# Residue replacements in an antibody Fv against a thioesterase domain-containing protein

The starting design is an antibody Fv modelled against a thioesterase domain-containing protein from Pseudomonadota. All structures and changes in binding described here are predictions, not measurements.

Target: MDLVAFEAGAKKNCPIYEFLGLSVLEAENGVFKATIPNSKEAGNHIGIMHAGVLFSLGEFLGGLITARYLDNPRKFQPVVRDLKIDFKAPAMTDITATAYFSAEQGLEMNAKLEETGRYDFQQKAVLTDTNGTVVAETLGSYALRNFMG

Starting design: VH: DVQLQESGPSLVKPSQTLSLTCSVTGDSVTRLAWSWIRKFPGNRLEYMGYVLRSGGAEYNPSLKSRISITRDTSKNQYYLDLNSVTTEDTATYYCANLAKNYWGQGTLVTVSA VL: DIVLTQSPATLSVTPGNSVSLSCRASQSVYILLHWYQQKSHESPRLLIKAASTRASGIPSRFSGSGSGTDFTLSINSVETEDFGMYFCQQSFDDPLTFGGGTKLEIK

The predicted pose of the binder on its target:
Amino acid sequence: MDLVAFEAGAKKNCPIYEFLGLSVLEAENGVFKATIPNSKEAGNHIGIMHAGVLFSLGEFLGGLITARYLDNPRKFQPVVRDLKIDFKAPAMTDITATAYFSAEQGLEMNAKLEETGRYDFQQKAVLTDTNGTVVAETLGSYALRNFMG
Amino acid sequence: DVQLQESGPSLVKPSQTLSLTCSVTGDSVTRLAWSWIRKFPGNRLEYMGYVLRSGGAEYNPSLKSRISITRDTSKNQYYLDLNSVTTEDTATYYCANLAKNYWGQGTLVTVSA
Amino acid sequence: DIVLTQSPATLSVTPGNSVSLSCRASQSVYILLHWYQQKSHESPRLLIKAASTRASGIPSRFSGSGSGTDFTLSINSVETEDFGMYFCQQSFDDPLTFGGGTKLEIK
Repeated sequence: MDLVAFEAGAKKNCPIYEFLGLSVLEAENGVFKATIPNSKEAGNHIGIMHAGVLFSLGEFLGGLITARYLDNPRKFQPVVRDLKIDFKAPAMTDITATAYFSAEQGLEMNAKLEETGRYDFQQKAVLTDTNGTVVAETLGSYALRNFMG
Repeated sequence: DVQLQESGPSLVKPSQTLSLTCSVTGDSVTRLAWSWIRKFPGNRLEYMGYVLRSGGAEYNPSLKSRISITRDTSKNQYYLDLNSVTTEDTATYYCANLAKNYWGQGTLVTVSA
Repeated sequence: DIVLTQSPATLSVTPGNSVSLSCRASQSVYILLHWYQQKSHESPRLLIKAASTRASGIPSRFSGSGSGTDFTLSINSVETEDFGMYFCQQSFDDPLTFGGGTKLEIK
């Protein structure tokens, strides 16, 4: 997967990721990572990364996972059904979100989409600071559907 | 061209099992998810469930305790079994795949003593 | 289950006039709402998929619109072959569900 091309496309389609300085770090061997710097734009009035920014970072991984594995992205696209975030510590550095989604799950995803046109998955992401401290965890529910008709 | 044809009894007694066959030509029962849909008197349609490529099945929860959908790959057929029927199960039964817009002609099954 | 409510239950129209049929979903189905026509003794016939895309071979007098929870099937200049039942169907969540139908009949 070309991470630079994907990141550029994501920022073009969703300018908030450009505004926040999102970078895609990894999408190989079932490991998915993205990061947002602790910039002025991402912070609150006391220098802690805004809760909505953390939410957006965790949510982004669902799109990254589907982009890595989806055989027919013109036909099938994800939507977020819901996303729960649990805040565990103040986010005072650059934050990295990490998720795991295996190649076997990717094969199952594409097979189900071709069979029924629908695939749902839940995805945990762990958000860590530069010291390795877990600052938040997300659990997202994603629905892949044929929105192109 | 893909064709689906339902077959089975037109009359079933209450408490018995309603069993229908769908014969598929022009496509394989192992390539897609294949479903059963029924239309009640009064024009209400109900999606009953489907058999997956894996051979597993998914059912409408309203029917889950009574329904079984299976397939036979050697005959290129799939089946509906609906247990413990009542007169409320009187309907026209269709085999279908909605994503591909494949429909059988439908078969009326009457549940009556 | 996602409930689809169609209105009106019966719609009487003189051929040549235009009509609109409504389908309301109990929760968002995004654009994953489809329209079928069914005439007596026939299988359902797909008209519109994904809210607004005509199926292959469907005349241009049929059109669909809407998203989320509110959807409309429009028939411009109704022809005599258009009389029959019309159903909406959602494919967003299992179990897939159909609306109760609208009967289109000659006035």

Binder residues are labelled VH or VL and numbered sequentially along each chain; unlabelled residues belong to the target. VH sits against a helix bearing K112, E115 and T116. VL covers the strand residues V79, R81 and R145 and the loop residues R118 and F147. Each trial modifies the best design so far, called the working design, and is compared with it.

## 1. VH R53F + VL L96F

VH R53, in CDR-H2, packs against E115 and makes a backbone hydrogen bond to it, while VL L96, in CDR-L3, rests on R118.

Predicted affinity is much lower, and no reliable pose emerges. Losing a positive charge beside a glutamate or crowding R118 could be responsible, but the two effects cannot be separated. The starting design is kept.

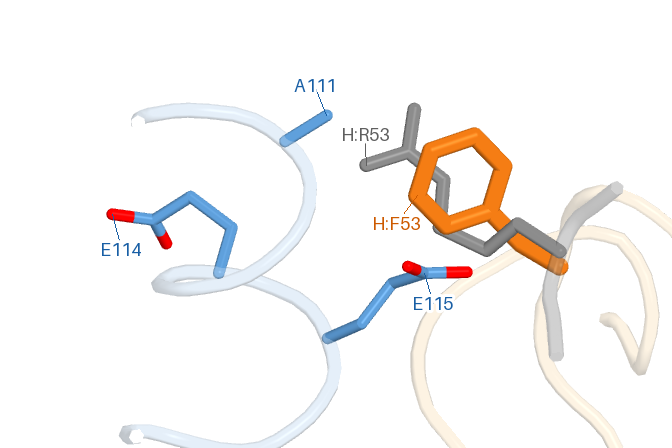
VH R53F laid onto the earlier pose near A111, E114 and E115, with the old side chain gray, the new one orange and target residues blue. In every panel, a dashed line is a polar contact in that particular model; the discussion ignores those that don't recur across predictions.

## 2. VL F92R

VL F92, in CDR-L3, lies against R81 and R145, and its backbone hydrogen-bonds to R145.

Predicted affinity decreases sharply. The variant cannot be placed with confidence, plausibly because a third arginine is repelled where an aromatic ring could pack. The replacement is dropped.

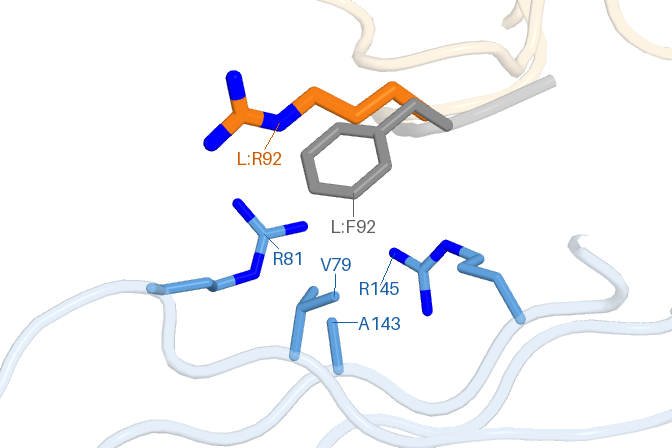
VL F92R laid onto the earlier pose beside V79, R81, A143 and R145.

## 3. VL V29I + F92W

VL V29, in CDR-L1, has no steady target contact, whereas VL F92 covers R81 and R145.

Predicted affinity increases, and both replacements enter the working design. VL W92 keeps the earlier contacts and also reaches V79 and A143, while VL I29 stays off the target. Broader packing by the indole is the likely explanation, although neither replacement is tested alone.

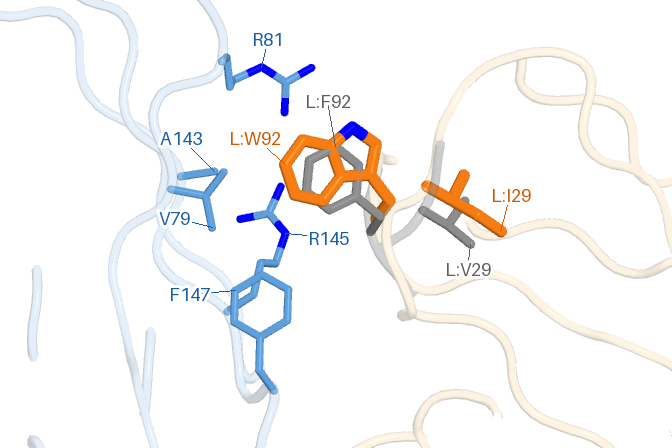
VL V29I + F92W with V79, R81, A143, R145 and F147.

## 4. VL S91R + L96F

Both positions are in CDR-L3, where VL S91 grazes R118 and R145 and VL L96 packs against R118.

The pair gives much lower predicted affinity and no dependable pose, so it is discarded. An added positive charge near two arginines is probably unfavorable. However, VL L96F also appears in trial 1 and may contribute to both losses.

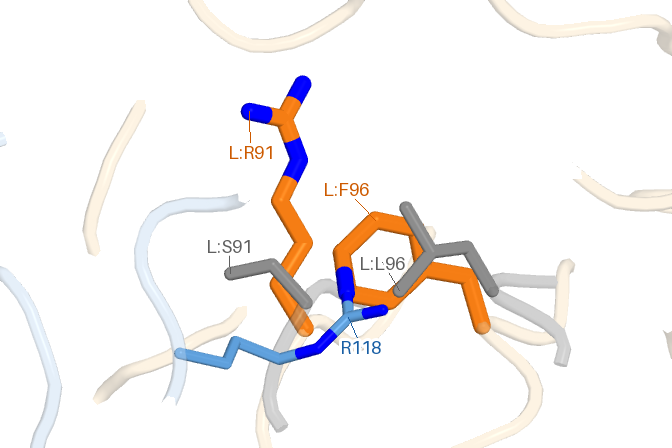
VL S91R + L96F beside R118.

## 5. VH R31M

In the working design, VH R31 of CDR-H1 forms a salt bridge with E114.

Predicted affinity is lower, and the arginine stays. Methionine finds no steady contact, and a backbone hydrogen bond between VH A33 and E115 also disappears, as does a like-charge approach of VH K100 to K75. A looser hold on the acidic part of the helix may account for the decrease.

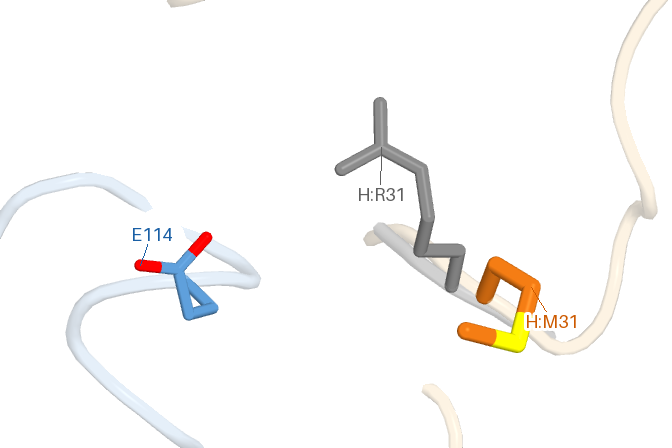
VH R31M near E114.

## 6. VH Y50F

VH Y50, in CDR-H2, packs against T116, and the replacement removes only its hydroxyl.

Predicted affinity decreases steeply, leaving the binding pose uncertain. The hydroxyl may suit these polar surroundings or support the antibody's own structure, but the packing contact alone does not explain the loss. Tyrosine is retained.

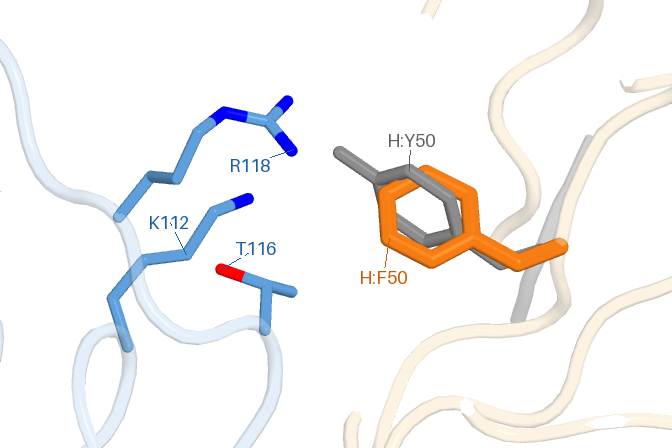
VH Y50F with K112, T116 and R118.

## 7. VL Y30F

VL Y30, in CDR-L1, rests on V79 in the working design.

Predicted affinity is essentially unchanged, and the replacement is not adopted. Phenylalanine packs against both V79 and F147, suggesting that this nonpolar patch has little use for the hydroxyl.

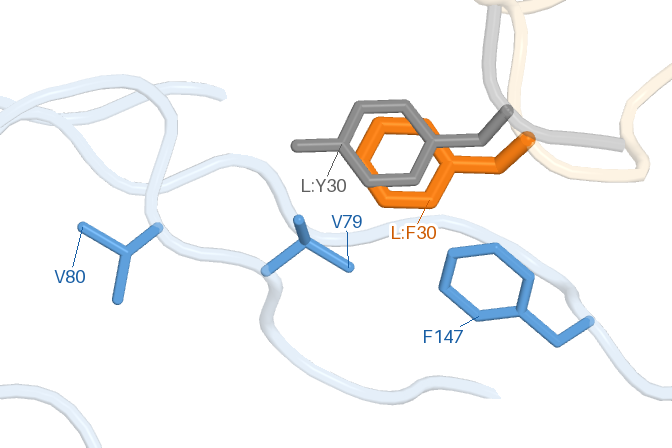
VL Y30F beside V79, V80 and F147.

## 8. VH A99L

VH A99, in CDR-H3, makes only glancing contact with T116.

With leucine, predicted affinity is higher, and the replacement joins the working design. The longer side chain packs against T116 and G117, probably filling space at the end of the helix. The like-charge approach of VH K100 to K75 disappears. So does the salt bridge from VH R31 to E114, which suggests that this particular pairing is dispensable.

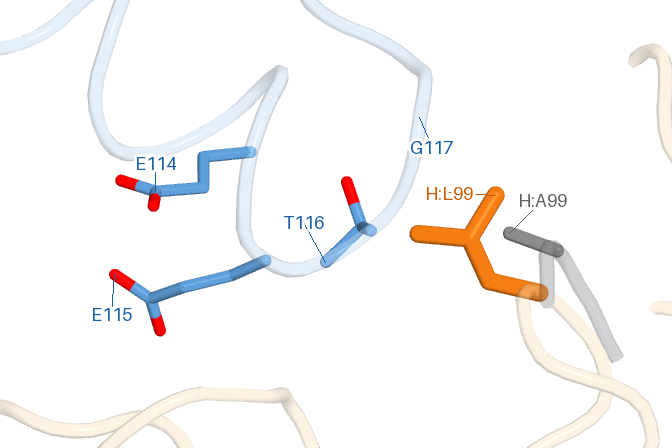
VH A99L with E114, E115, T116 and G117.

## 9. VH L98G + VL T53N

Neither VH L98, in CDR-H3, nor VL T53, in CDR-L2, touches the target consistently.

A large decrease in predicted affinity follows, with no trustworthy pose, and the pair is set aside. Lost target contacts cannot explain it. Glycine might loosen CDR-H3, but this trial does not distinguish the two replacements.

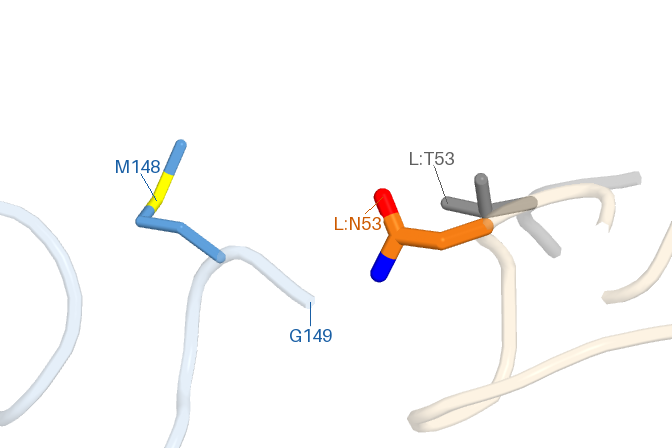
VL T53N near M148 and G149.

## 10. VL T53N + D94E

VL T53 has no steady target contact, while VL D94, in CDR-L3, forms a salt bridge with R118.

Predicted affinity decreases, so neither replacement is kept. VL E94 preserves the bridge and adds packing on R118, and VL N53 brushes M148 and G149. Across the interface, VH R53 gains a hydrogen bond to the A111 backbone but loses a salt bridge with E114, and VH L52 leaves K112. This shift along the helix may outweigh the added contacts.

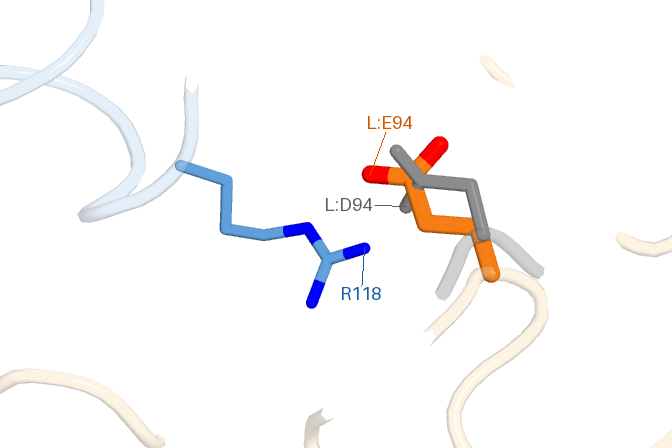
VL D94E beside R118.

## 11. VL Y30L + D94E

VL Y30 now packs against V79 and F147, and VL D94 pairs with R118.

Predicted affinity stays about the same, as does the working design. VL L30 covers the same nonpolar patch, and VL E94 again bridges to and packs against R118. Both replacements appear tolerated, which points tentatively to VL T53N as the source of the decrease in trial 10.

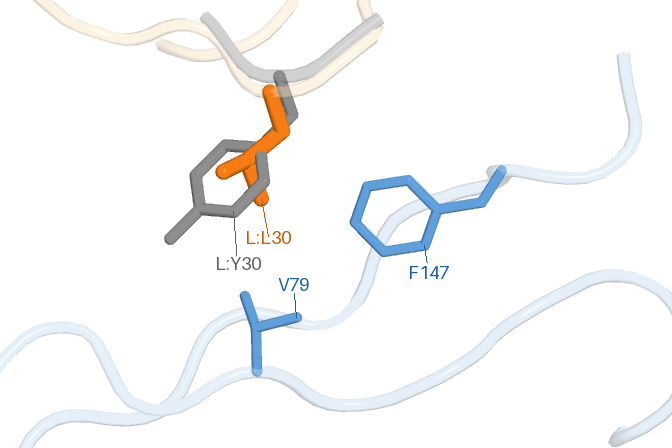
VL Y30L with V79 and F147.

## 12. VL S91G + L96Y

VL S91 lightly touches R118 and R145, while VL L96 lies against R118.

Predicted affinity is lower, and the pair is not carried forward. VL G91 only grazes R145. VL Y96 packs against R118 and hydrogen-bonds to it, and VH Y50 also bonds to R118 but leaves T116. VH L52 moves from K112 to E115, VH R53 loses its bridge to E114, and VH K100 again approaches K75. The new hydrogen bonds seem to come at the cost of the fit on the helix.

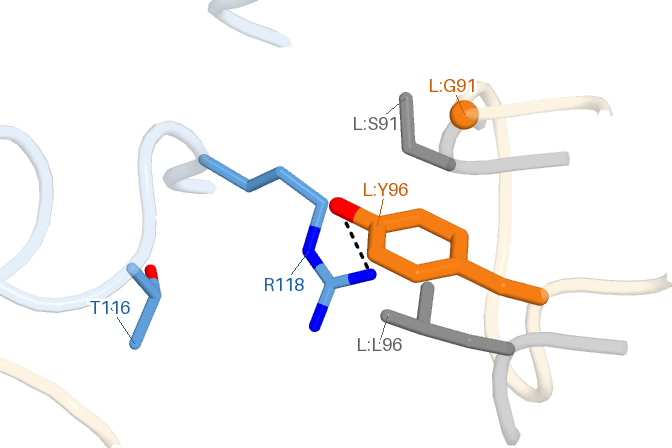
VL S91G + L96Y with T116 and R118.

## 13. VH A33T + VL L32Y

VH A33, in CDR-H1, packs against E115 and shares a backbone hydrogen bond with it. VL L32, in CDR-L1, contacts R145 and F147.

This combination has much lower predicted affinity and is discarded. VH T33 hydrogen-bonds to the E115 backbone but loses the packing, and VL Y32 keeps only R145. The contacts of VH Y50 with T116, VH L52 with K112 and VH R53 with E114 also disappear. One or both larger side chains probably prevent a close fit.

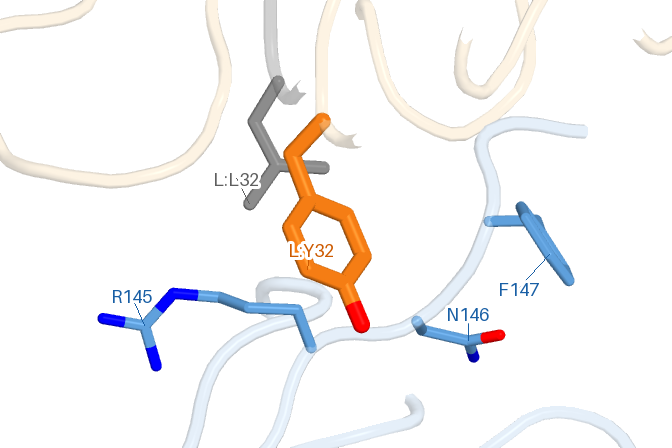
VL L32Y beside R145, N146 and F147.

## 14. VH L98G

VH L98, which makes no steady target contact, is now replaced alone.

Predicted affinity decreases greatly, no convincing pose is found, and leucine is retained. This replacement is therefore enough to account for trial 9. The leucine may hold CDR-H3 in shape, positioning the neighboring VH L99.

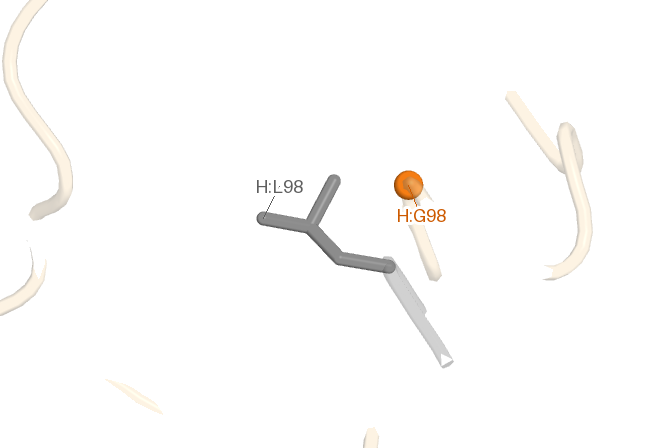
VH L98G laid onto the earlier pose, with no target residue close enough to be drawn.

## 15. VL D93W

VL D93, in CDR-L3, forms salt bridges with R81 and R145, although it also lies near the like-charged D120.

Predicted affinity is far lower, so the aspartate stays. Tryptophan packs only against R81, and VL L96 loses contact with R118. VH Y50 and VH E58 gain contacts with K112, and VL S91 gains a backbone hydrogen bond to R118, but these apparently cannot compensate for the lost salt bridges.

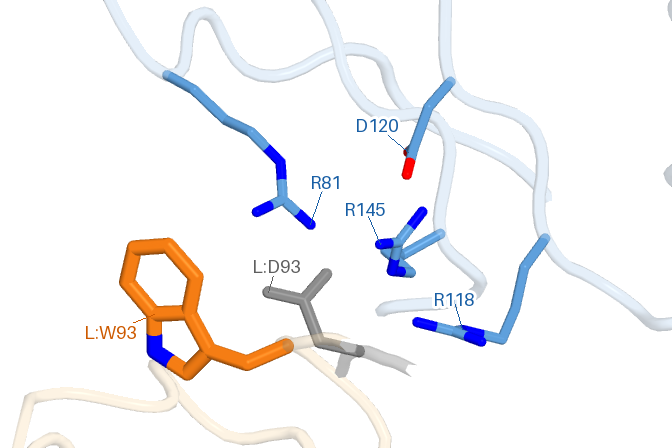
VL D93W with R81, R118, D120 and R145.

## The final design and what the target favors

The best design overall comes from trial 8 and carries VH A99L with VL V29I + F92W. Its predicted affinity is much higher than that of the starting design, and its interface is modelled with moderate confidence.

Final design: VH: DVQLQESGPSLVKPSQTLSLTCSVTGDSVTRLAWSWIRKFPGNRLEYMGYVLRSGGAEYNPSLKSRISITRDTSKNQYYLDLNSVTTEDTATYYCANLLKNYWGQGTLVTVSA VL: DIVLTQSPATLSVTPGNSVSLSCRASQSIYILLHWYQQKSHESPRLLIKAASTRASGIPSRFSGSGSGTDFTLSINSVETEDFGMYFCQQSWDDPLTFGGGTKLEIK

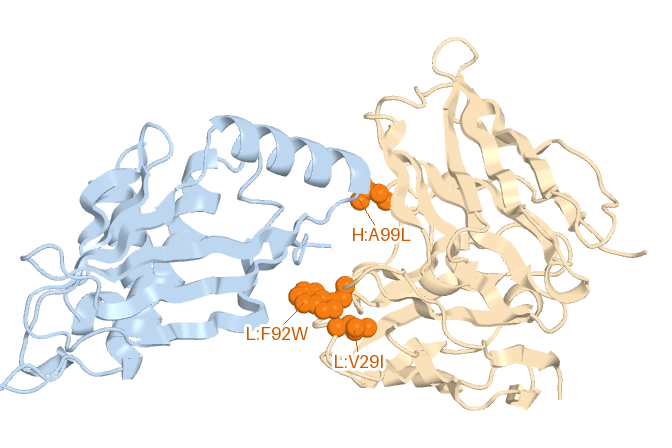
The final complex, with the target pale blue, the binder pale orange and side chains that differ from the start shown as orange spheres.

On the arginine-rich surface, the predictions favor a large aromatic residue at VL 92, aspartate at VL 93 facing R81 and R145, and either acidic residue at VL 94 facing R118. On the V79 and F147 patch, VL 30 accepts tyrosine, phenylalanine or leucine. Along the helix, the predictions favor leucine at VH 99, tyrosine at VH 50 and arginine over methionine at VH 31, with VH L98 as likely support.

The changes to avoid are arginine at VL 92, tryptophan at VL 93, phenylalanine at VH 50 and glycine at VH 98. Evidence from paired replacements is less certain, but it argues for keeping VH R53 beside E114 and E115, leaving VL T53 unchanged, and avoiding larger side chains at VH 33, VL 32, VL 91 and VL 96.